The target was a polyketide synthase from Cyanophyceae.

Target sequence: MLETIADKIDQECHTEEAIQAWLVSHLAQRLEVDPEEIDIQEPFESYNLESADALILLGRLENYLGREISPTLLWNYPNIEALAERLAEDAND

Starting nanobody, numbered sequentially along the chain: QVQLVESGGGMVQPGGSLRLSCAASGFTISDHAMSWVRRAPGKGPEWVSTIDPLSLRTSYADSVKGRFTISRDNAKNTLYLQMNSLKPEDTALYYCATYVLEGGRMRKHWGQGTQVTVSS

The two are predicted to dock like this:
């Protein structure tokens, strides 16, 4: 009983909504803006992040998800909405 | 010393057109991705469009695709938004925006905005 509930909670930790919220929070922190300033359709390119900053954010996302993420994924899914949807699909296999 | 000044807003009937301008000073717009963002009454900011600095790639929110065109004139250091087929839901205060690295920190810059009102 308790293990089943814990299993559902673990699976839901990486829902599309959770990944979106994680990305919004961490991007807002790096850009030093309020999270409400982040539009999930805005392309990552618009933020003018240096390559070092982008790599650090990607590494933190990998740690959060517990898996490696190809940098080419950002090319195909260039905003928070698209990336979070794609990453949530991968977790569901 | 970074300054962005939006202009070109006004009142227009549905189906009409407007061209917004954003005069930039204190930095070179060709070195930065530049964006348009709008804020409708009672709503939070909504990203509208971005133009990429080096590839001249452009991106648009789904709500404006096919109707709005972002462009820039690097010689005048000015960003533009051509808005065609305007709808009442396009009514908003429009800002140009960018992020500039200053002293190791990213800083968001935007102007006072220019009002666009679409009504019959």
């Amino acid at each position: 009983m308790l293990e089943t509930i814990a299993d559902k909670i673990d699976q839901e930790c990486h829902t599309e909504e959770a990944i979106q919220a994680w990305l919004v929070s961490h991007l807002a922190q790096r850009l030093e803006v309020d999270p409400e300033e982040i539009d999930i359709q805005e392309p990552f390119e618009s933020y003018n992040l240096e390559s070092a900053d982008a790599l650090i954010l990607l590494g933190r996302l990998e740690n959060y998800l517990g898996r490696e993420i190809s940098p080419t994924l950002l090319w195909n899914y260039p905003n928070i909405e698209a990336l979070a949807e794609r990453l949530a699909e991968d977790a569901n296999d | 010393q970074v300054q962005l000044v939006e202009s070109g807003g006004g009142m227009v009937q549905p189906g009409g057109s407007l061209r917004l301008s954003c005069a930039a000073s204190g930095f070179t717009i060709s070195d930065h991705a530049m964006s348009w963002v709008r804020r409708a009454p009672g709503k939070g900011p909504e990203w509208v469009s971005t133009i990429d600095p080096l590839s001249l790639r452009t991106s648009y929110a789904d709500s404006v695709k096919g109707r709005f065109t972002i462009s820039r004139d690097n010689a005048k250091n000015t960003l533009y938004l051509q808005m065609n087929s305007l709808k009442p839901e396009d009514t908003a205060l429009y800002y140009c925006a960018t992020y500039v690295l200053e002293g190791g920190r990213m800083r968001k810059h935007w102007g006072q905005g220019t009002q666009v009102t679409v009504s019959s």

All structures and binding effects described here were computed, and only experiments could confirm them.

## Mutant 1: Ser35 and Lys108

The binder substitutions p.Ser35Gln in CDR1 and p.Lys108Pro in CDR3 sent computed binding sharply down from the start. Lys108 had rested against target Val33 and formed a salt bridge with Glu37, while Ser35 only grazed target Glu42 and Ser46. The mutant could not be placed reliably on the target. Proline removes the charge and constrains the backbone, though the longer glutamine may also have contributed.

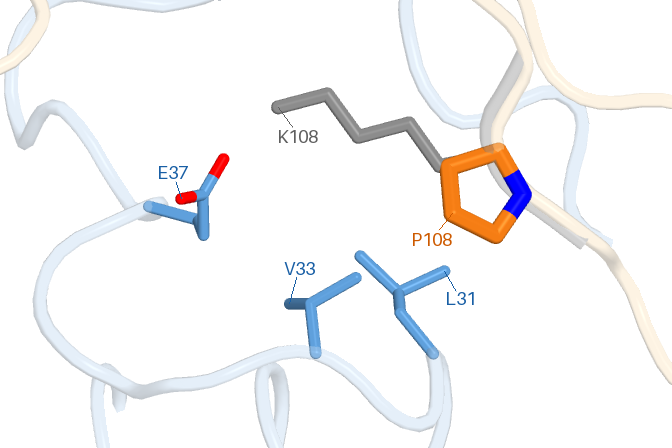
The p.Lys108Pro substitution is overlaid on the earlier pose near target Leu31, Val33 and Glu37, with the old side chain gray, the new one orange and target residues blue. These views use one predicted model apiece and draw its polar contacts as dashes; the text counts only contacts that most of the models share.

## Mutant 2: Ala33 and Leu101

Combining p.Ala33Asp in CDR1 with p.Leu101Ile in CDR3 was predicted to destabilize the starting complex severely. Ala33 had touched target Ser46 and made a backbone hydrogen bond to Asn48, and Leu101 had lain against target Glu50. No dependable binding geometry emerged. An aspartate facing this acidic surface seemed the likelier cause, although isoleucine's different branching was not tested separately.

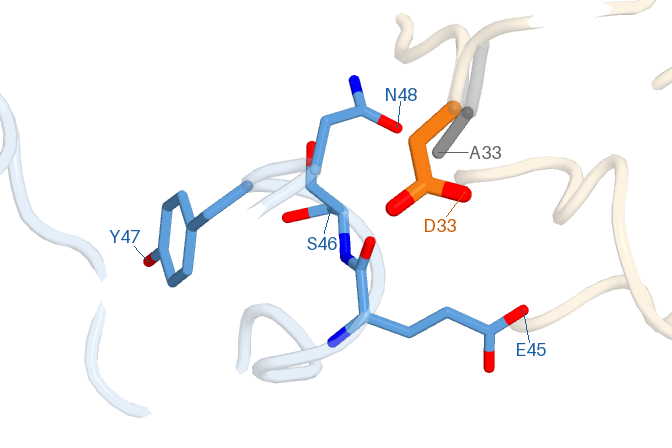
The p.Ala33Asp substitution is superimposed on the earlier pose beside target Glu45, Ser46 and Asn48.

## Mutant 3: Ile29 and Gly103

With p.Ile29Phe in CDR1 and p.Gly103Ser in CDR3, the modelled interface improved greatly, and this mutant became the running best. Neither position touched the target consistently before or after, so direct contacts did not explain the gain. Phenylalanine might have supported CDR1 from within, or serine might have reduced the flexibility of CDR3. Both substitutions were carried forward.

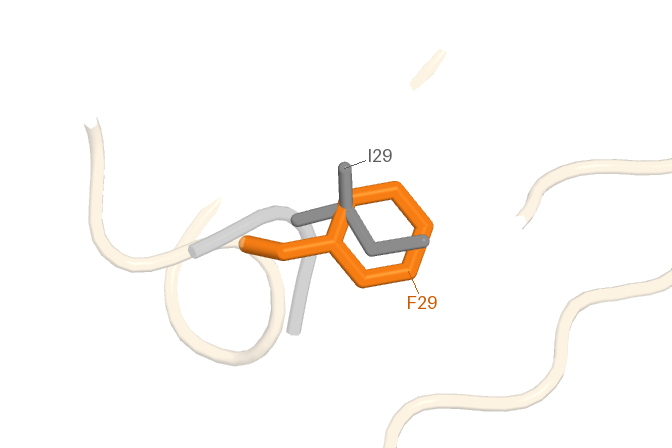
The p.Ile29Phe substitution is shown with no target residue near enough to draw.

## Mutant 4: Ala33 and Arg105

The mutant carrying p.Ala33Arg and the CDR3 substitution p.Arg105Lys came out far behind in the prediction. In the running best, Ala33 lay against target Glu45 and retained its backbone bond to Asn48, while Arg105 formed a salt bridge with target Glu32. The mutant's placement was uncertain. Arginine may have been too large for position 33 despite its complementary charge, and lysine may not have reproduced the geometry of the Glu32 bridge.

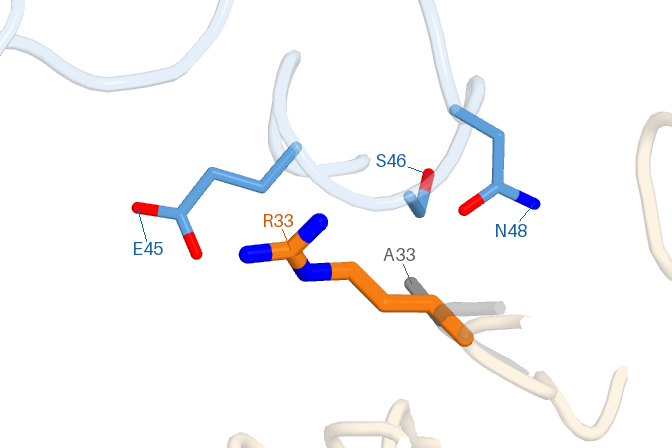
The p.Ala33Arg substitution appears with target Glu45, Ser46 and Asn48.

## Mutant 5: Ala33 and Thr50

Computed binding fell steeply when p.Ala33Met was paired with p.Thr50His in CDR2. Thr50 had fitted against target Pro43 and Ser46, along the same stretch that Ala33 contacted at Glu45 and Asn48. The mutant yielded no trustworthy arrangement of the two chains. Both side chains grew, suggesting crowding where the binder had approached the target closely.

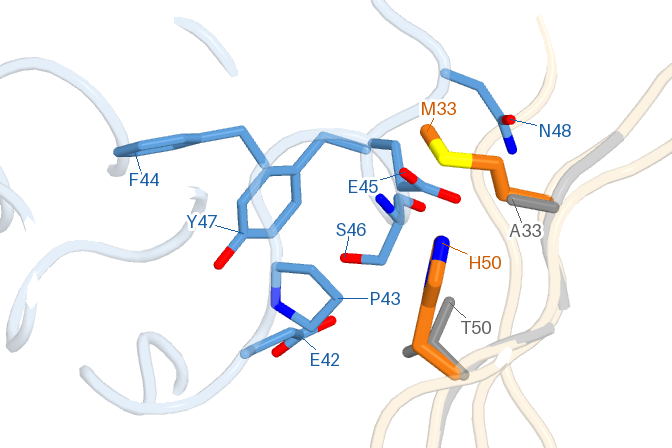
The p.Ala33Met and p.Thr50His substitutions are overlaid on the earlier pose along target Glu42 to Asn48.

## Mutant 6: Ala33 and Asp52

The modelled interface deteriorated badly with p.Ala33Asp and the CDR2 substitution p.Asp52Glu. Binder Asp52 already sat near the like charge of target Glu45, which Ala33 also touched. The new contacts could not be assigned with confidence, but adding one carboxylate and lengthening the other plausibly increased repulsion around that glutamate.

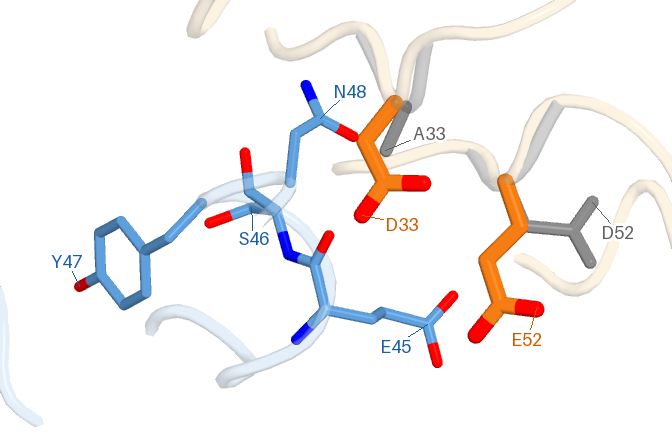
The p.Ala33Asp and p.Asp52Glu substitutions are set on the earlier pose beside target Glu45 to Asn48.

## Mutant 7: Ala33 and Thr50

Together, p.Ala33Lys and p.Thr50Met were predicted to destabilize the complex strongly. The original alanine and threonine had fitted closely against the target between Pro43 and Asn48, whereas their replacements gave no reliable fit. Lysine could in principle pair with target Glu45, so the result pointed more toward excess bulk, at either position, than toward charge.

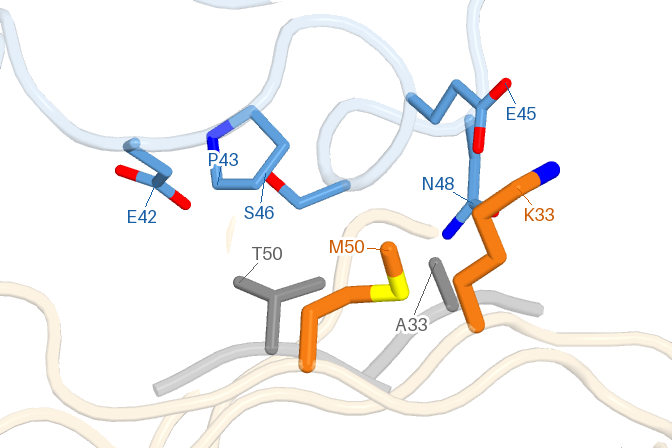
The p.Ala33Lys and p.Thr50Met substitutions are drawn with target Pro43, Glu45, Ser46 and Asn48.

## Mutant 8: Ser35 and Thr50

The pair p.Ser35Thr and p.Thr50Ser finished far behind the running best in the prediction. Thr35 brushed target Glu42 and Ser46 much as serine had. Ser50 still touched target Pro43 but lost Ser46, and the salt bridge from binder Arg105 to target Glu32 also disappeared. The methyl group of Thr50 may have helped seat the binder, although the added methyl at position 35 could share responsibility.

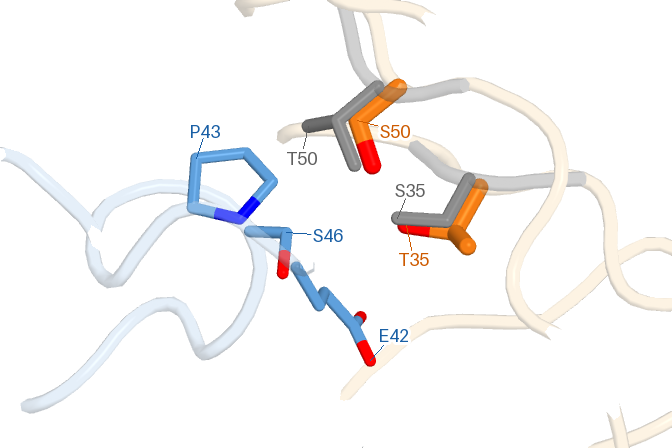
The p.Thr50Ser and p.Ser35Thr substitutions appear with target Glu42, Pro43 and Ser46.

## Mutant 9: His32 and Arg105

Introducing p.His32Tyr in CDR1 alongside p.Arg105Tyr drove computed binding far down. His32 had leaned against target Asn48, and Arg105 had both lain against and paired with target Glu32. How the mutant would sit remained unresolved. A neutral tyrosine cannot replace that salt bridge, and the larger ring at position 32 may have fitted poorly beside Asn48.

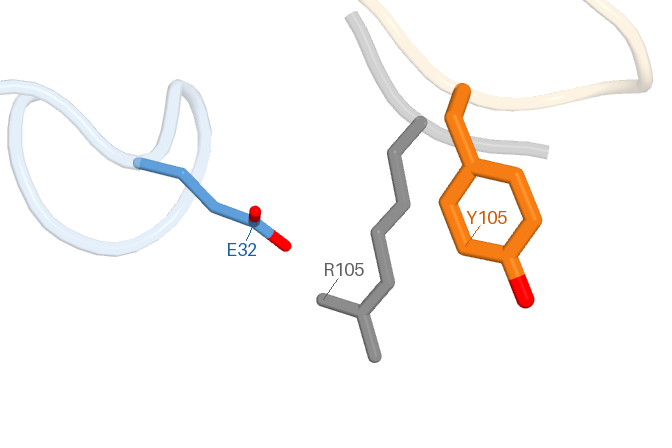
The p.Arg105Tyr substitution is superimposed on the earlier pose next to target Glu32.

## Mutant 10: Thr98 and Arg105

Two CDR3 substitutions, p.Thr98Val and p.Arg105Asp, caused a large deterioration of the modelled interface. Thr98 had hydrogen-bonded to target Asn48, and valine has a similar shape but no hydroxyl. Aspartate reversed the charge that had attracted target Glu32. Either change could have been costly, but without a credible bound model both explanations remained inferences.

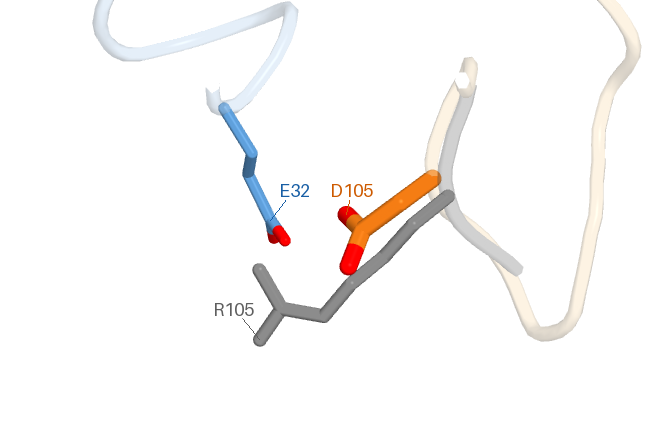
The p.Arg105Asp substitution is overlaid on the earlier pose with target Glu32.

## Mutant 11: Ala33 and Leu101

With p.Ala33Gln and p.Leu101Glu, computed binding dropped heavily. Gln33 kept the backbone bond to target Asn48 and touched Ser46 and Asn48 as well as Glu45, while binder Asp52 no longer lay close to Glu45. Glu101, however, replaced leucine's contact with a negative charge beside target Glu50. That repulsion may have outweighed the apparent gains, or the broader contact at position 33 may itself have reflected crowding.

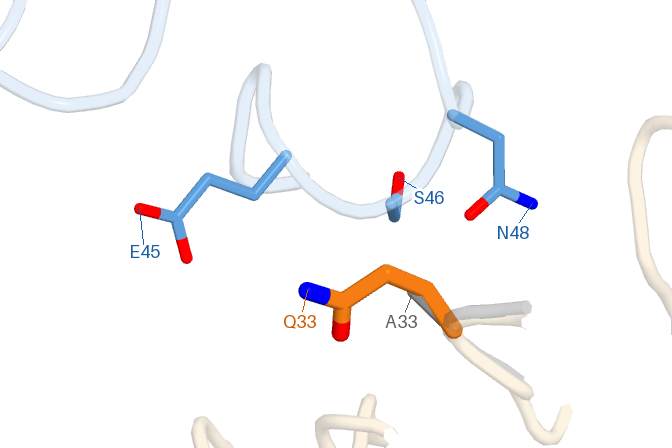
The p.Ala33Gln substitution is shown beside target Glu45, Ser46 and Asn48.

## Mutant 12: Asp52 and Leu101

The combination of p.Asp52Tyr and p.Leu101His came out about level in the prediction and was not carried forward. Tyr52 replaced the unfavorable charge near target Glu45 with contacts to Pro43 and Glu45. His101 stayed against target Glu50 and added a hydrogen bond to it. Binder Thr50 meanwhile lost its contact with target Pro43, which may have offset these changes.

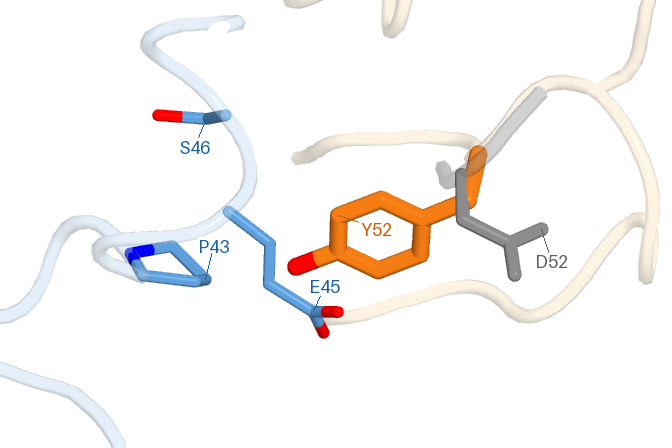
The p.Asp52Tyr substitution is drawn with target Pro43, Glu45 and Ser46.

## Mutant 13: Thr98 and Met106

In CDR3, p.Thr98His and p.Met106Thr were predicted to destabilize the complex greatly. His98 only skimmed target Asn48, where threonine had made a hydrogen bond. Thr106 kept methionine's contact with target Leu31 and hydrogen-bonded to the backbone of Arg30 and Leu31, but no longer reached Asn48.

Elsewhere, binder Asp62 gained contact with target Gln41, while binder Pro45, Leu101 and Arg105 lost their respective interactions with target Glu37, Glu50 and Glu32, the last a salt bridge. Loosening the hold on Asn48 may have shifted the whole binder.

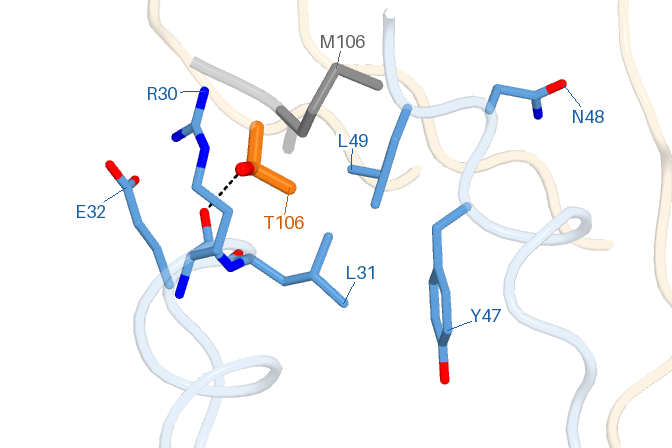
The p.Met106Thr substitution appears among target Arg30, Leu31, Glu32 and Asn48.

## Mutant 14: His32 and Arg57

Pairing p.His32Tyr with p.Arg57His in CDR2 made the modelled interface deteriorate sharply. His32 had contacted target Asn48, while Arg57 had formed a salt bridge with target Glu45 and rested against Trp75. No convincing bound arrangement was found. Both mutants carrying Tyr32 had now behaved this way, casting suspicion on the tyrosine, although each had also given up a bridging arginine.

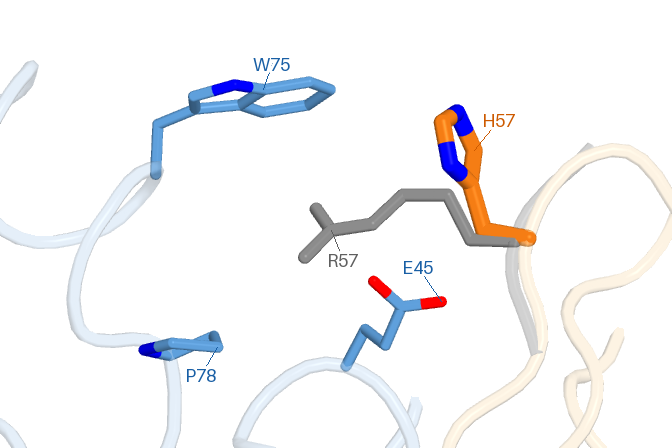
The p.Arg57His substitution is set on the earlier pose near target Glu45, Trp75 and Pro78.

## Mutant 15: Thr50 and Tyr99

Computed binding went down by a wide margin with p.Thr50Phe and the CDR3 substitution p.Tyr99Leu. Tyr99 had nestled against target Leu31 and Tyr47 and made a backbone hydrogen bond to Asn48. The mutant could not be positioned with confidence. Leucine probably covered less of that hydrophobic patch, and phenylalanine may have overfilled the space beside target Pro43 and Ser46.

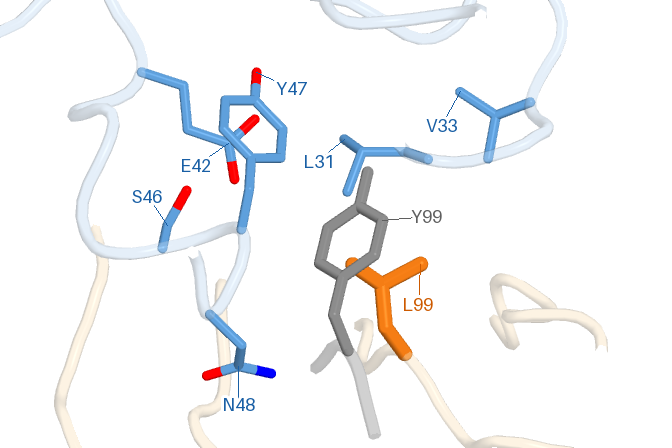
The p.Tyr99Leu substitution is shown with target Leu31, Val33, Tyr47 and Asn48.

## Mutant 16: Arg57 and Leu101

Together, p.Arg57His and p.Leu101Asn were predicted to stabilize the complex, and both entered the running best. His57 hydrogen-bonded to target Glu45, replacing arginine's salt bridge and giving up the Trp75 contact. Asn101 hydrogen-bonded to target Glu50, which leucine had merely touched. An amide plausibly suited that carboxylate better than a hydrocarbon did, but neither substitution was tested alone. The contrast with mutant 14 showed how differently His57 could fare with another partner.

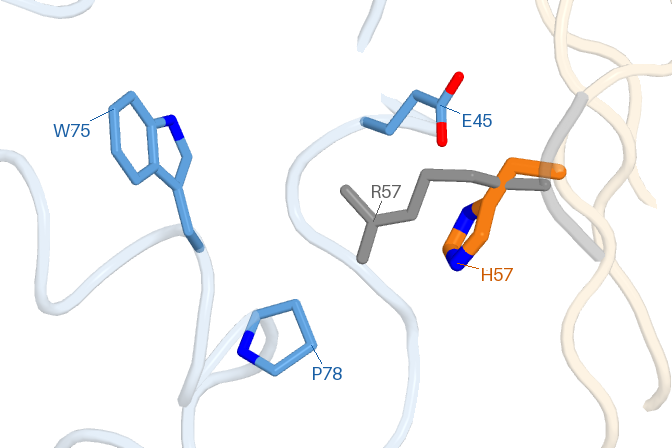
The p.Arg57His substitution is drawn with target Glu45, Trp75 and Pro78.

## Mutant 17: Ala33 and Tyr99

The mutant with p.Ala33Glu and p.Tyr99Leu fell far behind the new running best in the prediction. Both original residues had made backbone hydrogen bonds to target Asn48, and the mutant had no well-defined placement. Glutamate probably brought bulk and repulsion near target Glu45, while leucine removed the aromatic ring that had met Leu31 and Tyr47.

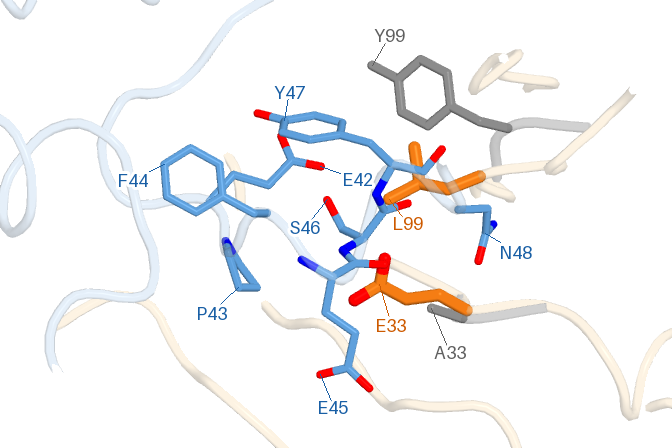
The p.Tyr99Leu and p.Ala33Glu substitutions are overlaid on the earlier pose along target Glu42 to Asn48.

## The resulting design and the target's preferences

Mutant 16 was the best overall, far ahead of the start in the prediction and with a confidently modelled interface. It carried p.Ile29Phe, p.Arg57His, p.Leu101Asn and p.Gly103Ser.

Final sequence: QVQLVESGGGMVQPGGSLRLSCAASGFTFSDHAMSWVRRAPGKGPEWVSTIDPLSLHTSYADSVKGRFTISRDNAKNTLYLQMNSLKPEDTALYYCATYVNESGRMRKHWGQGTQVTVSS

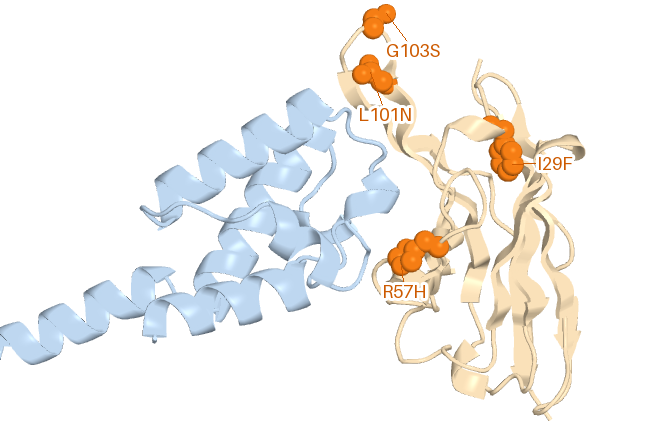
The whole final complex shows the target in pale blue, the binder in pale orange and the side chains that differ from the start as orange spheres.

The predictions favored a binder that surrounded target Asn48, with hydrogen bonds from Thr98 and the backbones of Ala33 and Tyr99, and with His32 and Met106 alongside. Aromatic Tyr99 covered target Leu31 and Tyr47, while the binder's framework Trp47, never varied, contacted Asp39 and Gln41 through Pro43. Compact side chains appeared preferable at Ala33 and Thr50. Phe29 and Ser103 were favored as a pair despite making no steady contact.

For the target's glutamates, the preferred design offered positive charges or neutral hydrogen-bond donors: Arg105 for Glu32, Lys108 for Glu37, His57 for Glu45 and Asn101 for Glu50. Because substitutions always came in pairs, preferences at single positions remained inferences. Within that limit, the predictions argued against enlarging binder positions 32 and 33, resizing Thr50, removing the Thr98 hydroxyl or Tyr99 ring, replacing Arg105 or Lys108, and adding negative charge near target Glu32, Glu45 or Glu50.